The target is the sporulation initiation factor Spo0A C-terminal domain-containing protein from Bacillota.

Target sequence: MRNFDEILAKIARDNGTTPEDVLHEMQVAIDNAYDHHDQEAQQLWDKMTFKGDRPTPEEFIFQVAMMLDEGNVILQ

Starting nanobody (both chains are numbered sequentially, with no antibody scheme): EVQLVESGGGLVQPGRSLTLSCAASGFYLSIFVMGWYRQAPGKQRELVAAILLDIPKIADSVKGRFTISRDNAKNSIYLQMNSLRPEDTALYYCAALTFGTLKMYWGQGTQVTVSS

The predicted pose of the binder on its target:
């Protein structure tokens, strides 16, 4: 995703912090949601593709973008 | 809890324009998708436009006529609807997705009616 670094930089500027901090906070949110999701969310997590044990922020954003292009099944 | 408040709906003649607004409260850094859905009588709710962070997505059915923008300082999004047609008549809902949870929050909707 070519624009991910630019997205992080913009969020960091808007919030008075660093891109590194933004990336860290994103990963913490993903880790928490992945570890504590209900059965309703499991169907969407099952559709995600990632390399490690859980998605990175970039992988997460990319997968949600693809879901929106397909009409986003989580938004019945 | 997150609250979404829509405004700007109404009755307009075909070919005219409207701007819808949605303000989010209770959100902070974790909001990553906001958008607009619509539901006409007897039809399923459908995506109209969304912004994933700063990247807009527009449904094919309204591409070229509708645009979406986001003001992060106000936690708000706007839907500019031009060249309105009777088939755009629907209840328009603001929606938001917080980062990581995959849970949608919905507004109560604002009615747009396009008629002579």
């Amino acid at each position: 995703m070519r624009n991910f670094d630019e997205i992080l930089a913009k969020i960091a500027r808007d919030n008075g912090t660093t891109p590194e901090d933004v990336l860290h906070e994103m990963q913490v949110a993903i880790d928490n949601a992945y570890d504590h999701h209900d059965q309703e969310a499991q169907q969407l997590w099952d559709k995600m593709t990632f390399k490690g044990d859980r998605p990175t922020p970039e992988e997460f954003i990319f997968q949600v973008a693809m879901m929106l292009d397909e009409g986003n099944v989580i938004l019945q | 809890e997150v609250q979404l408040v829509e405004s700007g709906g109404g009755l307009v003649q075909p070919g005219r324009s409207l701007t819808l607004s949605c303000a989010a409260s209770g959100f902070y850094l974790s909001i990553f998708v906001m958008g607009w859905y619509r539901q006409a009588p007897g039809k399923q709710r459908e995506l109209v436009a969304a912004i994933l962070l700063d990247i807009p997505k527009i449904a094919d059915s309204v591409k070229g006529r509708f645009t979406i923008s986001r003001d992060n300082a106000k936690n708000s999004i706007y839907l500019q609807m031009n060249s309105l047609r009777p088939e755009d008549t629907a209840l328009y809902y603001c929606a938001a997705l917080t980062f990581g949870t995959l849970k949608m929050y919905w507004g109560q909707g604002t009615q747009v009616t396009v008629s002579s």

Every structure and effect here is predicted, and none comes from measurement.

Round 1 tries L53->Y in the binder's CDR2, where the leucine rests on target I7, I11 and I61. Predicted binding holds, and the starting design remains the current lead. The tyrosine keeps only I11, while binder W106 picks up target L75, so the larger ring seems to offer no net benefit.

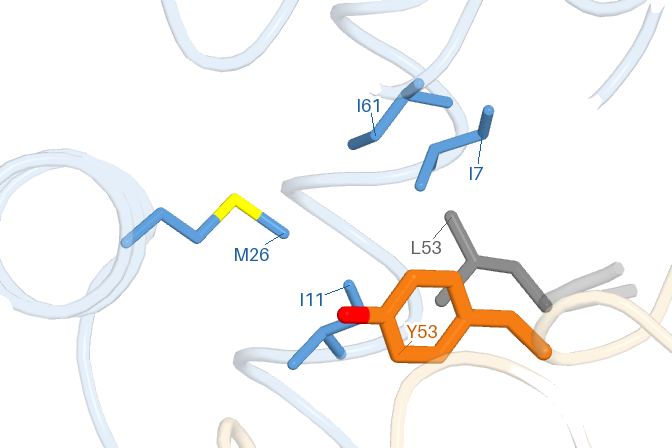
L53->Y near target I7, I11 and I61, with the old side chain gray, the new one orange and target residues blue. Here and below, any dashes link polar atoms that lie close in one sampled model; the discussion ignores those that don't recur across predictions.

Round 2 pairs G100->S and M104->R in CDR3. The glycine grazes target A29 and A33, and the methionine lies against target L75. As a result of these changes, computed affinity hardly moves, and neither is kept. S100 only brushes target N32 and A33, while R104 forms a salt bridge with target E40 and touches L75 and Q76. The cost of stripping water from those charges may offset their attraction.

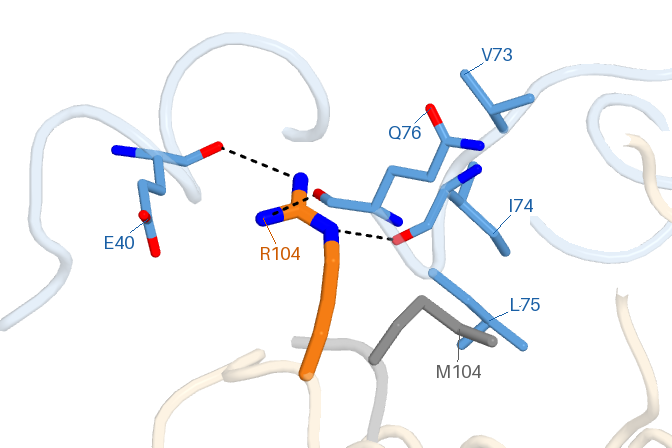
M104->R beside target E40, L75 and Q76.

Round 3 combines L29->E in CDR1 with L52->W and I55->F in CDR2. On the target, the first leucine touches N15, the second covers I61, V64, A65 and L68, and the isoleucine skims I7. When these go in, the modelled complex is weaker, so they are dropped. The binder can no longer be placed reliably. Tryptophan crowding a snug site is one possible cause, but the changes can't be separated.

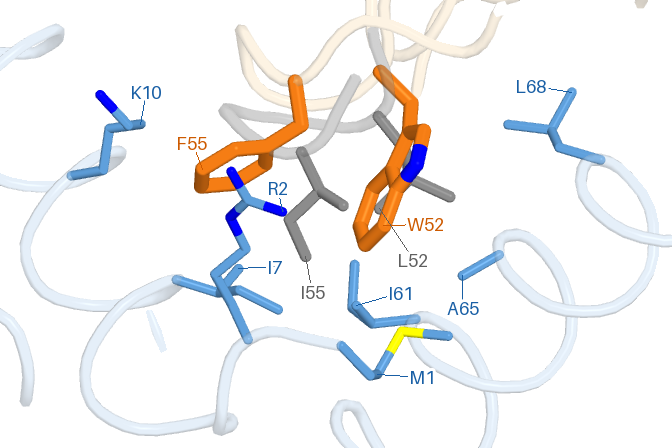
L52->W and I55->F among target I7, I61, A65 and L68.

Round 4 makes L52->I and F99->L. Binder L52 covers the patch just described, and F99 in CDR3 meets target M26, I30, F60 and I61. It would seem that the pair leaves predicted affinity where it was, and the lead stands. I52 retains only A65 and L68, and L99 loses I61, which binder F32 now reaches. Neighboring hydrophobic side chains may partly cover for each other.

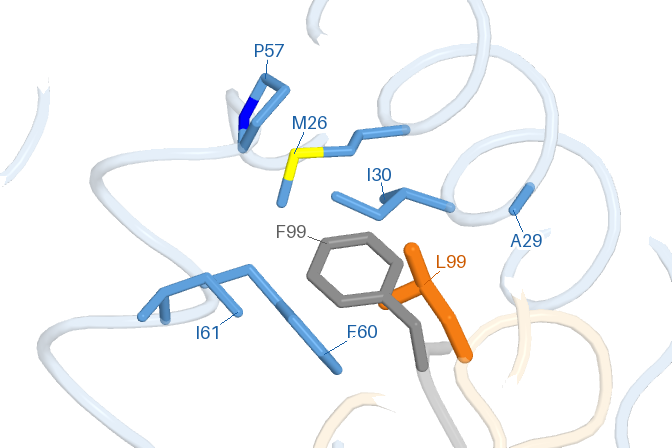
F99->L against target M26, I30, F60 and I61.

Round 5 tries F32->L in CDR1 and K57->M in CDR2. The phenylalanine sits on target F60 and V64, and the lysine forms a salt bridge with target D69. The model suggests that recognition of the target is unaffected, so neither is carried on. L32 keeps the same partners, M57 trades the bridge for target A65 and L68, and binder L102 lets go of target L44. Nonpolar contact can apparently stand in for the charge pair.

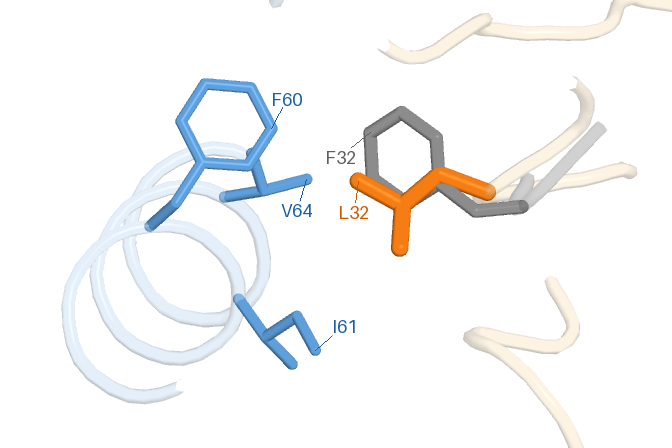
F32->L next to target F60, I61 and V64.

Round 6 tests L102->M in CDR3, where the leucine nestles among target L44, W45, M48 and F60. With methionine in place, the binder plausibly binds the same by prediction, and the lead is unchanged. M102 exchanges M48 for target A33, binder K103 pairs with target D38, and binder M104 reaches target I74. A flexible chain of similar size seems to fit equally well.

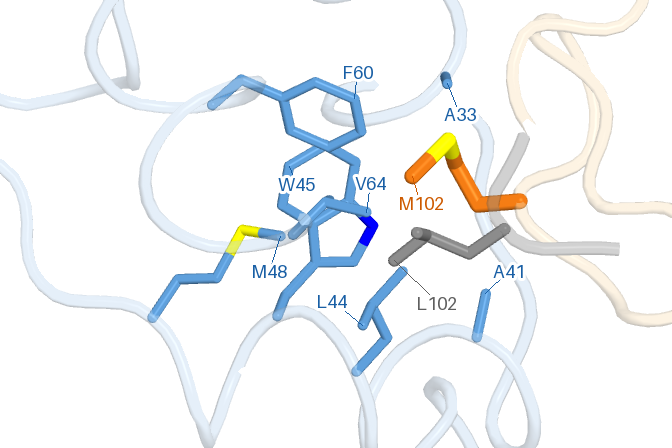
L102->M among target A33, L44, W45, M48 and F60.

Round 7 puts L102->V into that same hydrophobic cluster. Modelled binding holds, and leucine stays. Valine contacts target A33, L44, W45 and F60, while binder I55, L97 and K103 gain target R2, V64 and D38, respectively. Those adjustments may make up for the shorter side chain.

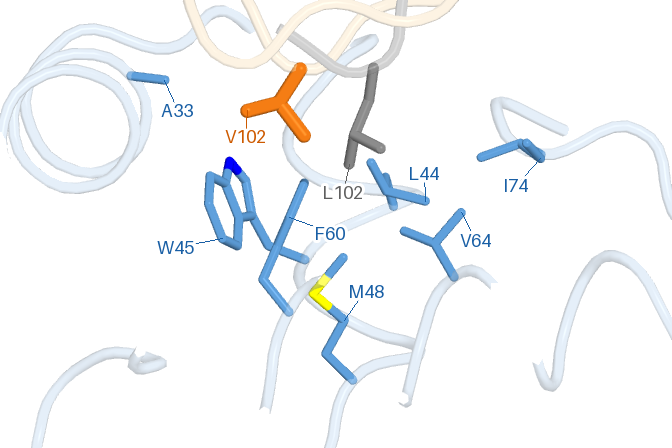
L102->V among target A33, L44, W45 and F60.

Round 8 brings together F32->L, K57->F and G100->S. On the target, the old residues respectively cover F60 and V64, pair with D69, and graze A29 and A33. As a result of the set, predicted affinity increases, and this becomes the current lead. L32 keeps its partners, S100 makes only light contact, and F57 spreads across target A65, L68 and D69. Binder L29 gains target M26 as binder F99 loses M26 and I61. A broad ring lying along the helix is a tempting explanation, since the other changes appeared in neutral rounds, but F57 is never tested alone.

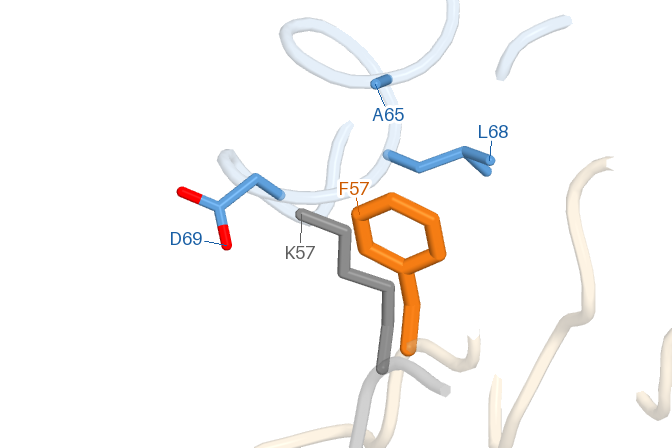
K57->F alongside target A65, L68 and D69.

Round 9 makes D54->V in CDR2, replacing an aspartate that forms a salt bridge with target K10. When valine is introduced, the computed complex is tighter, and the change joins the lead. V54 lies against both K10 and I11 of the target. Binder K103 gains target E40, and binder L53 loses target I7. Covering I11 and the lysine's hydrocarbon stem is probably worth more than pairing with its charge.

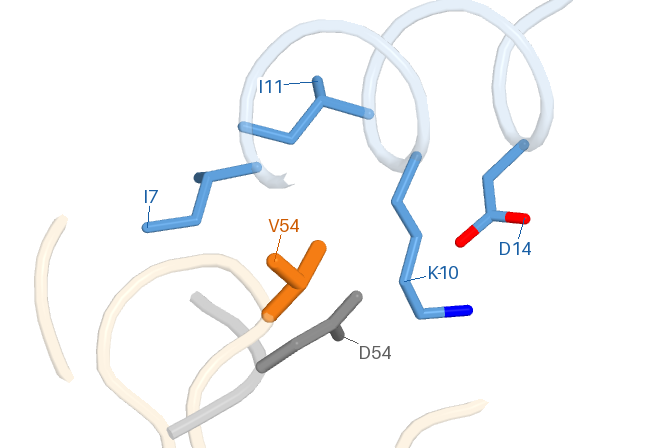
D54->V near target I7, K10, I11 and D14.

Round 10 tries M104->R alone, with the methionine now resting on target I74. It would seem to leave predicted affinity higher, and it is kept. R104 forms a salt bridge with target E40 and a hydrogen bond to the I74 backbone, while binder F27, F99 and S100 gain target E25, M26 and A29, respectively. That hydrogen bond, not seen in round 2, may be why arginine pays off in this background.

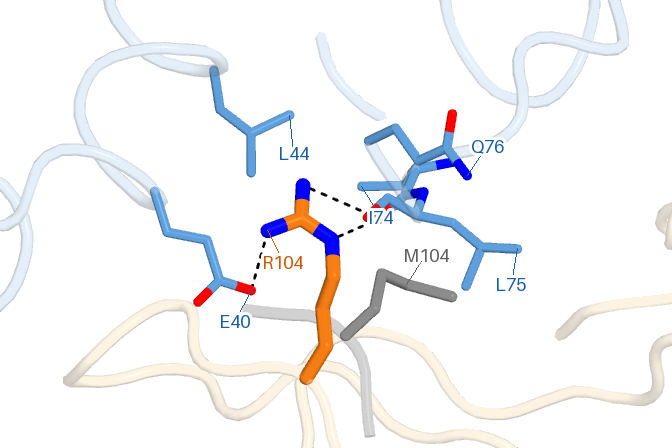
M104->R with target E40, L44 and I74.

Round 11 combines L32->I with A50->I in CDR2. The leucine touches target F60 and V64, and the alanine just reaches target L68. The model suggests that the pair greatly hinders recognition, and it is discarded. I50 meets target L68 and L75, but I32 loses V64, and binder V54, F99 and S100 each shed packing. Either branching near the backbone at 32 or added bulk at 50 could be unsettling the loops.

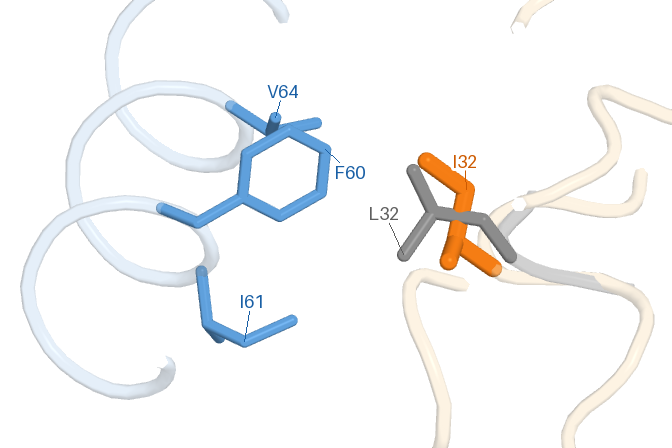
L32->I beside target F60, I61 and V64.

Round 12 tests I55->E, at a CDR2 position that leans on target I7. With glutamate in place, the binder is expected to bind about the same, so the lead keeps isoleucine. E55 still touches I7 and adds a salt bridge with target R2, while binder F27 loses target E25. The gain and loss may simply cancel.

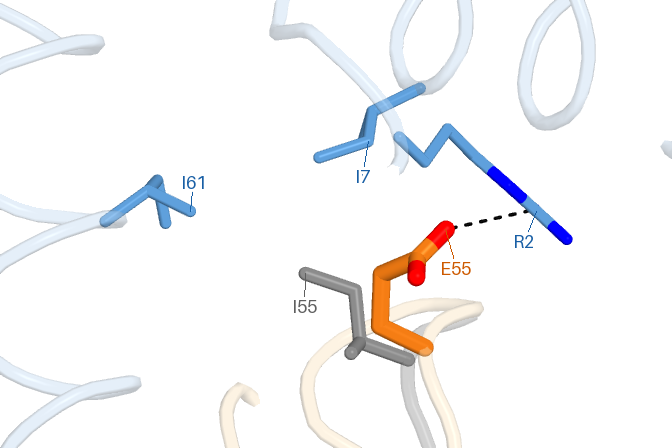
I55->E near target R2, I7 and I61.

Round 13 makes L32->V, at the position facing target F60 and V64. Predicted binding worsens sharply, and leucine stays. Valine reaches only F60, and binder S100 loses its packing on target A29 and its hydrogen bonds to N32 and A33. Phenylalanine and leucine both reach V64, whereas isoleucine and valine don't, which suggests that beta-branched side chains have the wrong shape here.

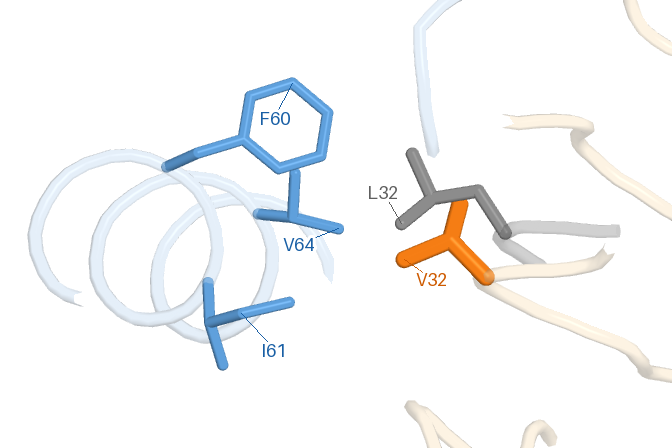
L32->V beside target F60, I61 and V64.

Round 14 tries L102->Y, with the leucine now surrounded by target A33, A41, L44 and W45. As a result, computed affinity decreases steeply, and the change is rejected. The binder shifts on the target, leaving Y102 against target E40, Q43 and L44 and costing binder F27, F99 and S100 contacts. A site that accepts leucine, methionine and valine probably can't house a large ring with a polar tip.

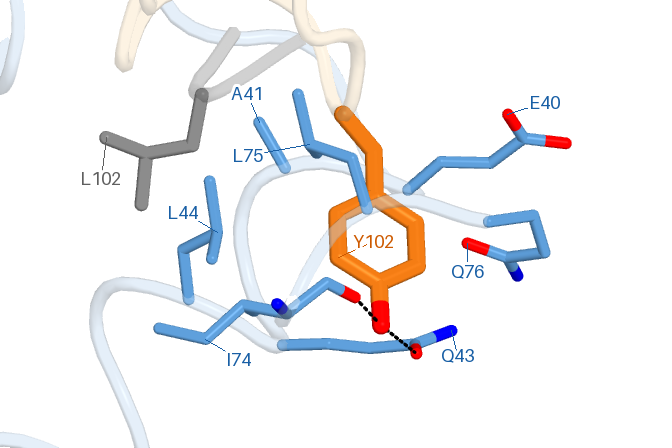
L102->Y near target E40, Q43 and L44, with the old binder laid onto the new pose.

Round 15 makes V54->D, S100->G and R104->M, the starting residues at those positions. In the lead, V54 covers target K10 and I11, the S100 backbone hydrogen-bonds to target N32 and A33, and R104 links target E40 and I74. When these changes go in, the modelled complex is far weaker, and the lead stands. D54 regains its salt bridge but loses I11, G100 makes only glancing contact, and M104 touches just target L75. That agrees with rounds 9 and 10, though serine's own share remains unknown.

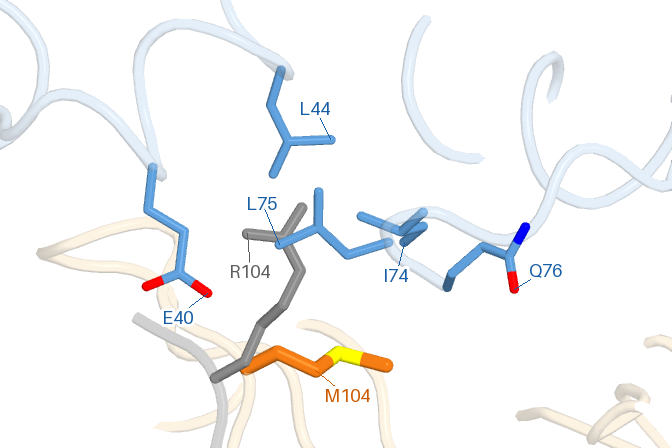
R104->M with target E40, I74 and L75.

Round 16 tests Y28->N in CDR1, where the tyrosine lies on target I11 and N15. It would seem to leave predicted affinity much lower, so tyrosine is retained. N28 finds no lasting partner, binder F27 and L29 lose target E25, and binder S100 loses target A29. The ring likely both covers target surface and helps position its loop.

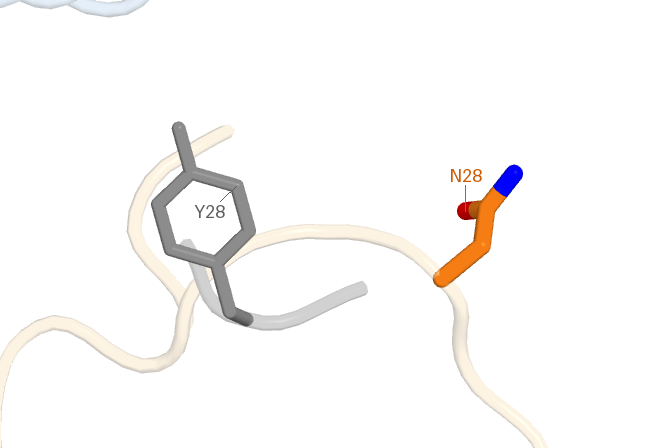
Y28->N with the old binder laid onto the new pose and no target residue close enough to draw.

Round 17 pairs I55->E with F99->M. The isoleucine touches target I7, and the phenylalanine touches target M26, A29, I30 and F60. The model suggests that the pair enhances recognition, and both enter the lead. E55 contacts target M1, R2 and I7, holding R2 by a salt bridge and a hydrogen bond to its backbone. M99 gives up F60, while binder L29 and L53 gain target V22 and M26, respectively. Since I55->E alone was neutral, methionine seems to contribute, alone or in combination, perhaps because its flexibility lets the loops settle.

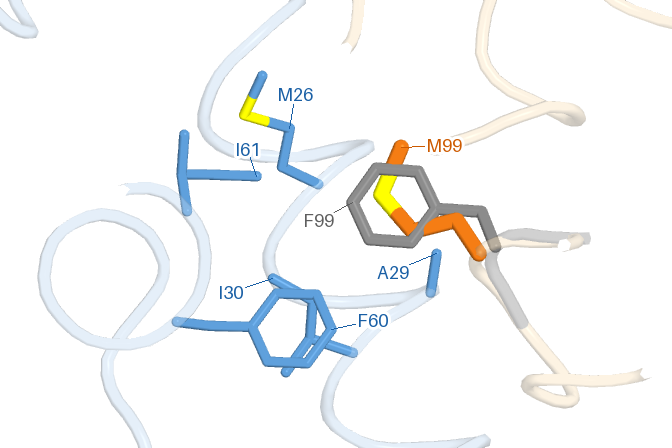
F99->M among target M26, A29, I30 and F60.

Round 18 makes M34->I in CDR1, where the methionine has no consistent contact with the target. With isoleucine in place, the prediction is that the binder plausibly binds better, and the change is kept. I34 doesn't engage the target either, but binder framework residue Y37 moves from target V73 to I74 and hydrogen-bonds to its backbone. Binder F27 and L97 lose target E25 and L75, respectively. Direct contacts don't explain this result, though repacking inside the nanobody might.

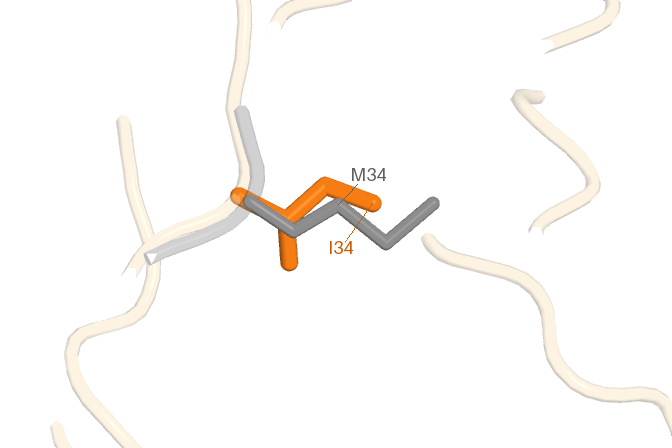
M34->I, with no target residue close enough to draw.

That design is the best overall, with a confidently modelled interface and predicted binding far better than the start. It carries F32->L, M34->I, D54->V, I55->E, K57->F, F99->M, G100->S and M104->R.

Final sequence: EVQLVESGGGLVQPGRSLTLSCAASGFYLSILVIGWYRQAPGKQRELVAAILLVEPFIADSVKGRFTISRDNAKNSIYLQMNSLRPEDTALYYCAALTMSTLKRYWGQGTQVTVSS

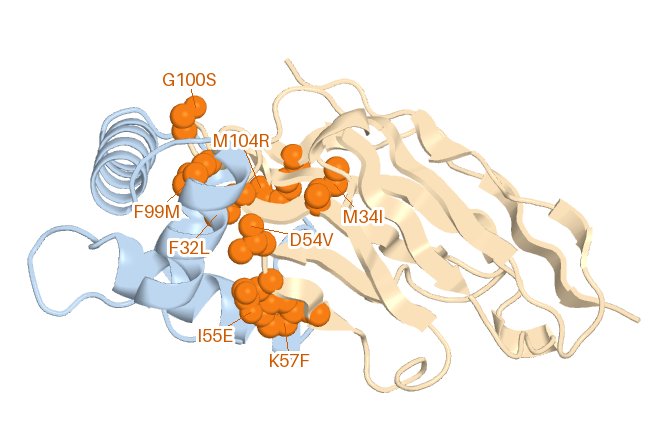
The whole final complex, with the target pale blue, the binder pale orange and side chains that differ from the start as orange spheres.

Against this target, the predictions favor broad hydrophobic coverage of the helices with closely fitted side chains. In CDR1, that means tyrosine at 28 over target I11 and N15, and leucine or phenylalanine at 32 reaching target F60 and V64, with isoleucine at 34 apparently helping indirectly. In CDR2, nonpolar residues at 52, 53 and 54 and phenylalanine at 57 cover target K10, I11 and the helix face from I61 to D69. In CDR3, methionine at 99 suits target A29 and I30, and a medium-sized nonpolar residue at 102 suits the site around target L44 and W45.

The favored polar contacts involve the target's backbone. Binder R104 bonds to target I74 while pairing with E40, binder E55 (alongside M99) holds both the charge and the backbone of target R2, and binder S100 and Y37 bond to target A33 and I74, respectively. A salt bridge alone seems to buy little. The predictions argue against beta branching at 32, tyrosine at 102, a small polar residue at 28 and aspartate at 54. Extra bulk at 50 or 52 is also suspect, though it is only tested alongside other changes.